# Designing a minibinder against a bacterial DUF3368 protein

The target was a bacterial protein containing a DUF3368 domain, and the sequence used may represent just that domain. The site combined a largely hydrophobic helical surface with neighboring loops and several charged side chains. The binder was a helical miniprotein of 63 residues.

Target sequence: MPWVTVEAPPNRALVLALEMVVDSGEAEAIALAHEHSWRVILDDRRARAVAKRLGTPVIGTVGILLRAKQSGVVPSIRPLLEALEANEFHIGKGLREEALRLAGE

Starting binder: QSSEAKAQLLISVVKEVYPEAVEKFRKALESLIKNPPEDRKRTEELAKKGSKKGKIMLAAFFF

Predicted structure:
């Protein structure tokens, strides 16, 4: 995946400013997405809010799975959510249940 | 956790559960990330036309 493995360096001044309010990985992700007019993948509520105020479009990890099911790319999200949790990705109970409800699962 | 790392995690999870869907998922994810203005406009148009799928897809941006 080109955007996953090949990155232009992000704006260091923007990264440094963002690091005042989000962690370093989030700051770099937001800055890179903002520079390229890409969507940023964020799950933390504060990080999502910061990106939204900057005008950088946001989607969450679970939202991506919902899009994939509704677009017919995957048949079900439930085993994907289970696999995410098995890989140490925490999904809040409310988010998990709402995602399954929207997916009809 | 970086946006790149989250994308790689999602691809690895799809590969584990639905290995036949990996390439289609990778392409869909790349388009979703790199084309937000066109994707948002298309999703909003489907939702405005009363599409239940379009409304659910638009709602996914909040998760």
């Amino acid at each position: 995946m080109p955007w996953v493995t090949v990155e232009a360096p992000p704006n260091r001044a923007l990264v440094l400013a963002l690091e005042m309010v989000v962690d370093s990985g989030e700051a770099e992700a937001i800055a890179l997405a903002h520079e390229h007019s890409w969507r940023v993948i964020l799950d933390d509520r504060r990080a999502r809010a910061v990106a939204k105020r900057l005008g950088t479009p946001v989607i969450g990890t679970v939202g991506i799975l919902l899009r994939a099911k509704q677009s017919g790319v995957v048949p079900s999200i439930r085993p994907l959510l289970e696999a995410l949790e098995a890989n140490e990705f925490h999904i809040g109970k409310g988010l998990r249940e709402e995602a399954l409800r929207l997916a009809g699962e | 956790q970086s946006s790149e790392a989250k994308a790689q995690l999602l691809i690895s999870v799809v590969k584990e559960v639905y290995p036949e869907a990996v390439e289609k998922f990778r392409k869909a994810l790349e388009s979703l990330i790199k084309n937000p203005p066109e994707d948002r406009k298309r999703t909003e148009e489907l939702a405005k036309k009363g599409s239940k799928k379009g409304k659910i897809m638009l709602a996914a941006f909040f998760f």

Every structure and binding effect described here was predicted by computation, not measured. Each mutant was built from the best design so far and compared with it.

## The binder's tail and second helix

Phe63Leu was predicted to boost binding. At the binder's C-terminus, phenylalanine had rested against the target's Leu66, Leu95, Glu98 and Leu102. Leucine kept Leu95 and reached Ala99, suggesting that a smaller aliphatic group fitted this spot better. Elsewhere, the binder's Thr43 and the backbone of its Met57 gained hydrogen bonds to target Arg67. This mutant became the best design so far.

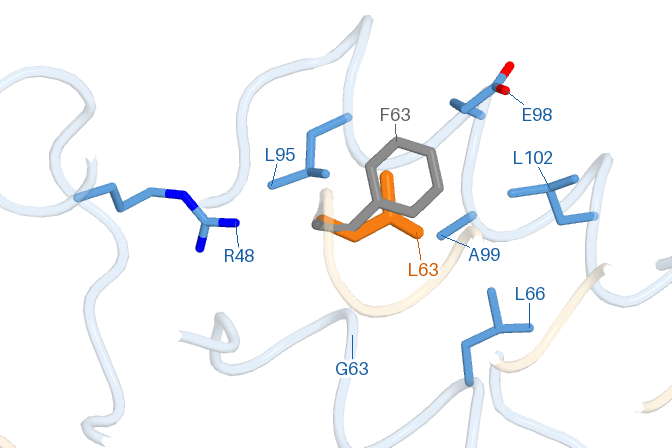
Phe63Leu near target Leu66, Leu95, Ala99 and Leu102, with the old side chain gray, the new one orange and target residues blue. In every panel, a dashed line is a polar contact in that particular model; the text follows the consensus of the predictions, so the two can differ.

Lys24Pro, in the binder's second helix, left predicted binding about the same. Lysine had leaned on target Val73, which proline only grazed, so that contact appeared dispensable. The substitution was not kept at this stage.

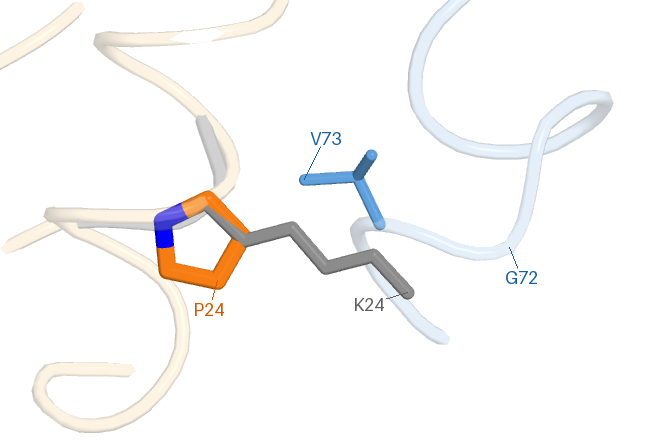
Lys24Pro beside target Gly72 and Val73.

Phe25Asn was expected to be a far weaker binder. The phenylalanine had nestled among the target's Ile64, Leu65, Ala68 and Val73, and the mutant could not be placed reliably on the target. A small polar amide probably could not replace a large ring on so hydrophobic a patch.

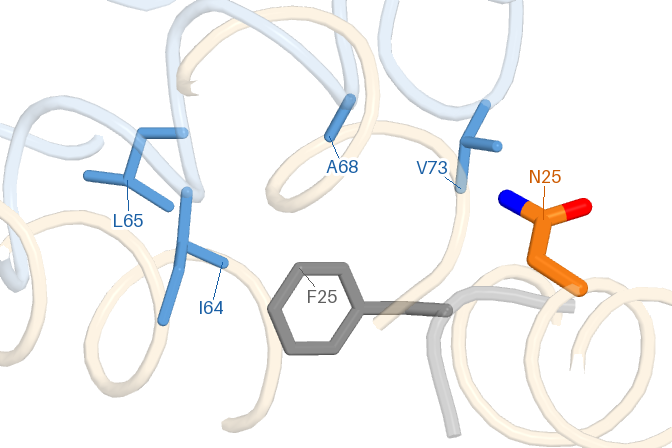
Phe25Asn, laid onto the earlier design's pose, with target Ile64, Leu65, Ala68 and Val73.

For Lys34Gln, the predicted effect was negative. Both side chains lay against target Trp3 and Trp38, but glutamine lacks the positive charge that can interact favorably with aromatic rings. That may have mattered, although the binder also lost the salt bridge from its Asp39 to target Arg39 and the hydrogen bond from its Thr43 to target Arg67. Lysine stayed.

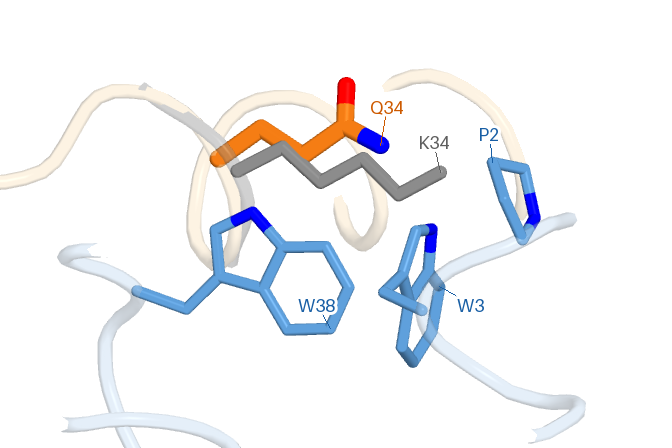
Lys34Gln with target Pro2, Trp3 and Trp38.

## Around the target's arginines and Trp3

The mutant combining Lys24Pro, Pro36Ala and Phe62Asp was a better predicted binder. The binder's Pro36 had touched target Trp38, Arg39 and Pro57. Alanine gave up Trp38 but added a hydrogen bond from its backbone to Arg39, perhaps because it has the amide hydrogen that proline lacks.

The binder's Phe62 had by then only brushed target Arg48 and Lys52. Asp62 formed a backbone hydrogen bond to Arg48, and its negative charge plausibly suited these basic neighbors. Pro24 again hardly met target Val73. Having been neutral alone, it was the least likely source of the gain, but the other two could not be separated. All three were carried forward.

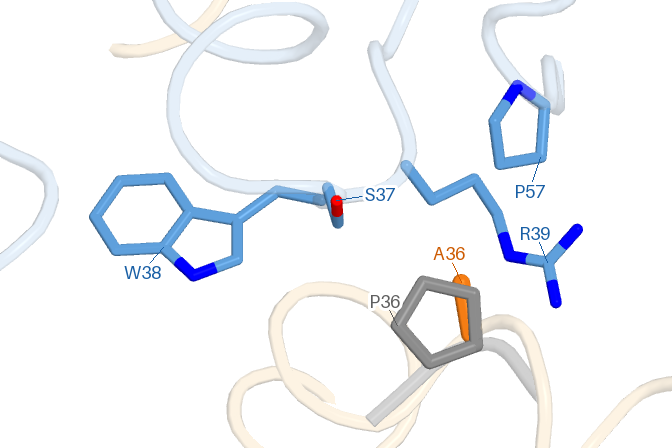
Pro36Ala with target Ser37, Trp38, Arg39 and Pro57.

Ala7Gly, in the binder's first helix, made no clear difference to predicted binding. Alanine's methyl group had touched target Trp3, whereas glycine scarcely reached Trp3 or Ile41. The binder's Leu29 picked up contact with Trp3, possibly compensating. Alanine was retained.

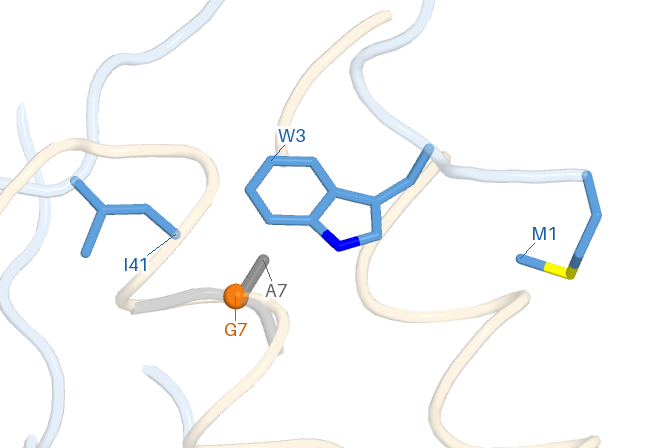
Ala7Gly near target Met1, Trp3 and Ile41.

Together, Ala7Tyr, Asp39Trp and Phe61Trp were predicted to diminish binding. Tyr7 found no stable partner in place of target Trp3. Replacing the binder's Asp39 removed salt bridges to target Arg39 and Arg67, while Trp61 preserved the phenylalanine's contacts with target Arg39, Ile59, Arg67 and Arg48. The lost charge pairing was a plausible cause, but no substitution was tested alone, and none was kept.

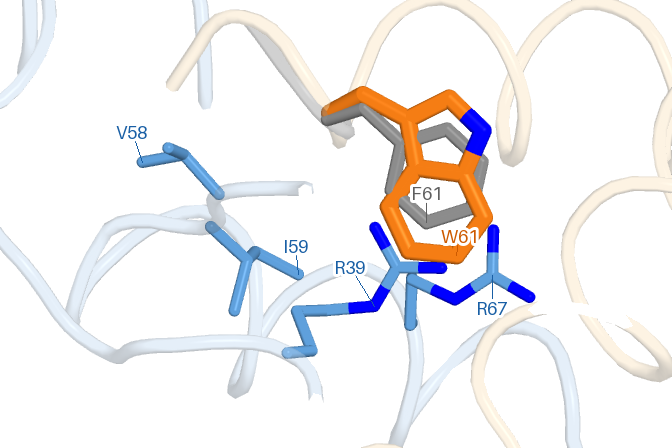
Phe61Trp among target Arg39, Val58, Ile59 and Arg67.

## Side-chain size across the interface

With Leu10Val, predicted binding was essentially unchanged. The binder's leucine had covered target Thr61, Ile64 and Leu65, and the shorter valine still reached Thr61 and Leu65. Filling this patch completely seemed unnecessary, though leucine remained.

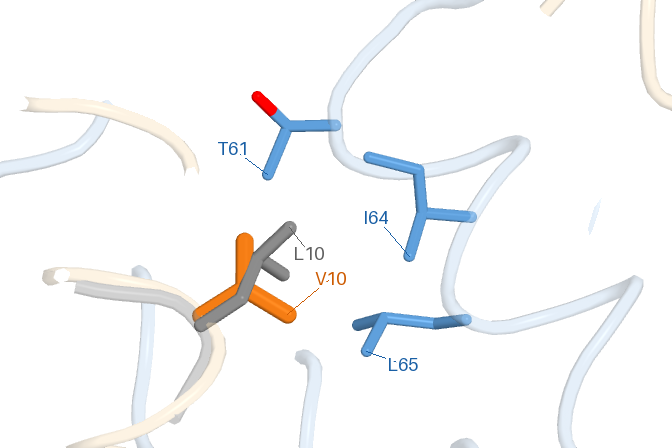
Leu10Val against target Thr61, Ile64 and Leu65.

Arg40Ala, in the binder's third helix, scored level with the best design so far. Both residues made only glancing contact with target Arg39, so removing a positive charge near it brought no evident benefit. The substitution was not adopted.

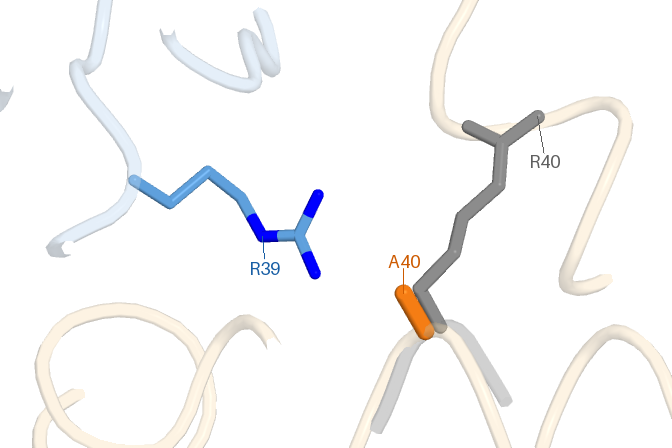
Arg40Ala near target Arg39.

Leu63Trp was a poorer predicted binder. Tryptophan kept target Leu95 but exchanged Ala99 for Glu98 and Leu102, much like the original phenylalanine. Both aromatic residues thus fared worse than leucine, supporting the inference that fit mattered more than bulk at the binder's tail. Leucine was kept.

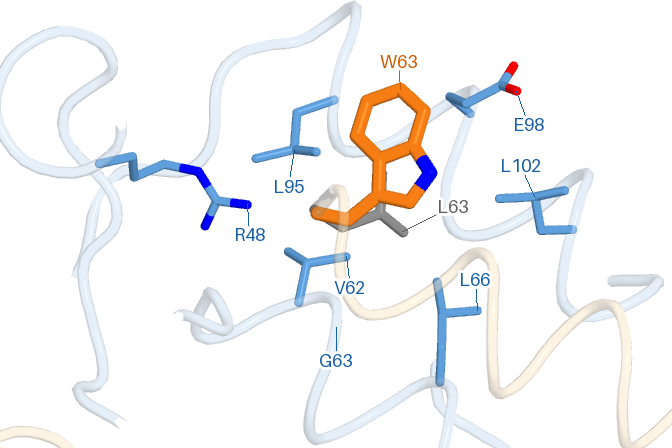
Leu63Trp with target Leu95, Glu98, Leu102 and neighboring residues.

The predicted effect of Ile11Val was neutral. The binder's isoleucine had touched Met1 at the target's N-terminus, while valine held no lasting contact. That interaction apparently contributed little, and the best design so far stood.

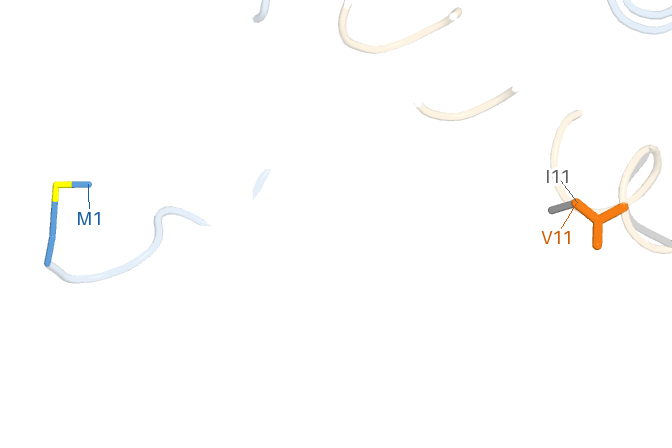
Ile11Val beside target Met1.

Phe61Tyr, in the binder's fourth helix, was expected to bind about equally well. The ring still lay against target Arg39 and Arg67, and the backbone still bonded to Arg48. Tyrosine lost contact with target Ile59 but gained a hydrogen bond to Arg67, perhaps an even trade. Phenylalanine stayed.

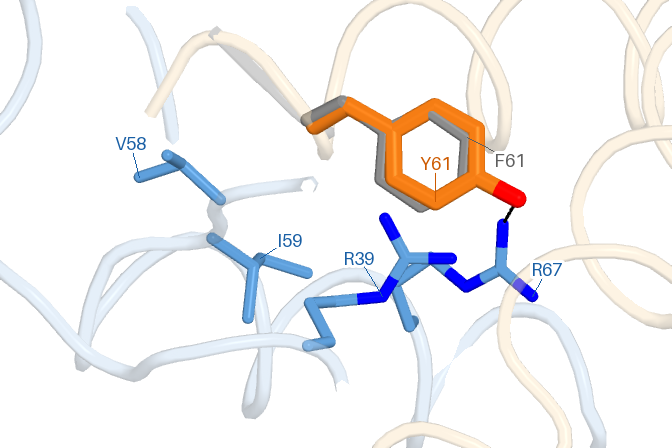
Phe61Tyr with target Arg39, Val58, Ile59 and Arg67.

Leu10Ala neither boosted nor diminished predicted binding appreciably. Alanine lost steady contact with target Thr61, Ile64 and Leu65. Meanwhile, the binder's Gln1 met target Ala29 and its Ser2 hydrogen-bonded to the backbone of target Gly25. These gains may have offset the loss, but the valine result also suggested that this position did not need a large side chain. Leucine was again retained.

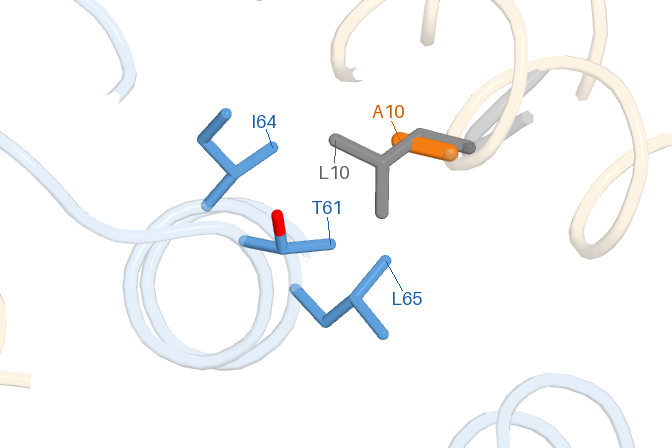
Leu10Ala facing target Thr61, Ile64 and Leu65.

## The binder's fourth and first helices

Ala60Tyr scored far below the best design so far in predicted binding. The binder's alanine had sat against target Gly63, Leu66 and Arg67. Tyrosine lost Gly63 and extended to Gln70 and Leu102, while the hydrogen bonds from binder Ala36 to target Arg39 and from binder Thr43 to target Arg67 disappeared. A glycine on a target helix lets a partner approach closely, and the bulky ring probably disrupted that fit. The mutant was discarded.

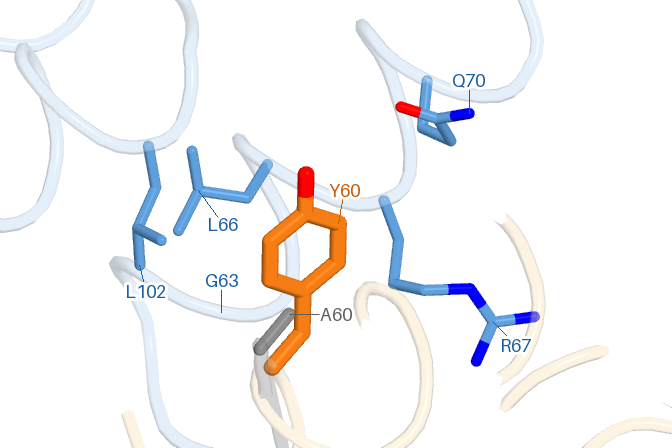
Ala60Tyr with target Gly63, Leu66, Arg67, Gln70 and Leu102.

The combination of Glu4Asp, Leu10Asp and Ala60Ile was predicted to diminish binding greatly. No trustworthy arrangement of the complex emerged, so the new contacts were unknown. The binder's Glu4 had touched target Val4, its Leu10 had faced a mostly nonpolar patch, and its Ala60 had fitted against target Gly63. Burying a charge at position 10 or crowding position 60 could each have been costly, but their effects were not isolated. None was carried forward.

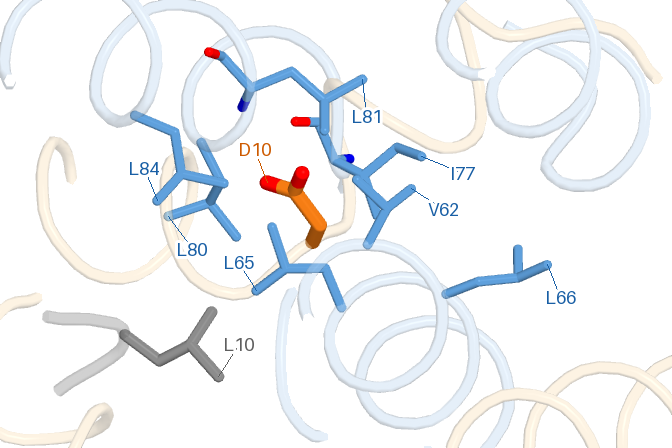
Leu10Asp, laid onto the earlier design's pose, near target Leu65, Leu80, Leu84 and surrounding residues.

A mutant carrying Glu4Ser, Ala7Asp and Ile56Lys was expected to be a much weaker binder. Ser4 lost the contact with target Val4, and Asp7 left target Trp3 and only skimmed Ile41. The binder's Ile56 had packed against target Leu66, Gln70 and Leu102. Lysine kept Leu102 and made a backbone hydrogen bond to Gln70, but lost Leu66. Hydrogen bonds from binder Ser3 to target Ile41 and from binder Ala36 to target Arg39 also vanished. Placing charges beside nonpolar surfaces may have been responsible, though no single substitution could be blamed. These were also set aside.

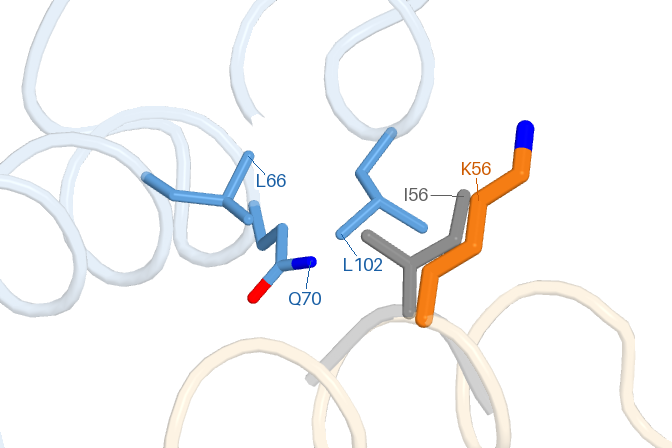
Ile56Lys with target Leu66, Gln70 and Leu102.

## The whole interface

The best design overall carried Lys24Pro, Pro36Ala, Phe62Asp and Phe63Leu. It was a far better predicted binder than the starting design, and its interface was modelled with confidence.

Final binder: QSSEAKAQLLISVVKEVYPEAVEPFRKALESLIKNAPEDRKRTEELAKKGSKKGKIMLAAFDL

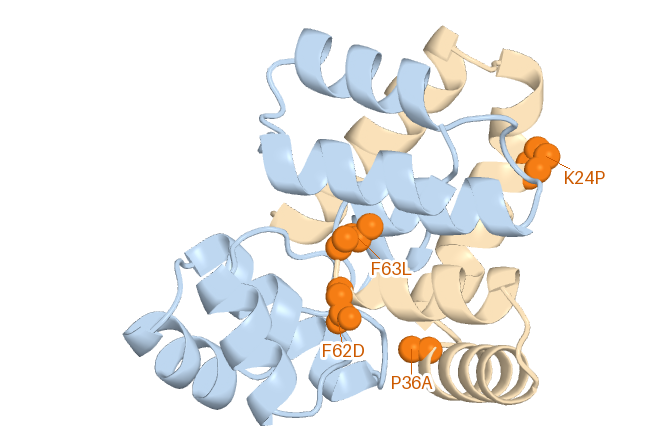
The final complex, with the target pale blue, the binder pale orange and the side chains that differ from the start as orange spheres.

The predictions favored a large hydrophobic residue at binder position 25, against target Ile64, Leu65, Ala68 and Val73, and a small one at position 60, against target Gly63. Leucine was preferred to aromatic residues at binder position 63, and lysine to glutamine at position 34, beside the target's tryptophans. Phenylalanine and tyrosine served equally at position 61.

Evidence from combined substitutions was less direct. It favored the binder's Asp39 between target Arg39 and Arg67, its Ala36 and Asp62 near target Arg39 and Arg48 respectively, and its hydrophobic Ile56 near target Leu66. The binder's Leu9, Val13, Val17, Tyr18, Leu32 and Ile33 also made extensive contacts but were never varied.

Binder positions 7, 10, 11 and 40 tolerated smaller uncharged residues, and position 24 accepted proline. The predictions argued most clearly against a small polar residue at position 25 and bulk at position 60, and more tentatively against removing the acid at position 39 or adding charge at positions 7, 10 and 56.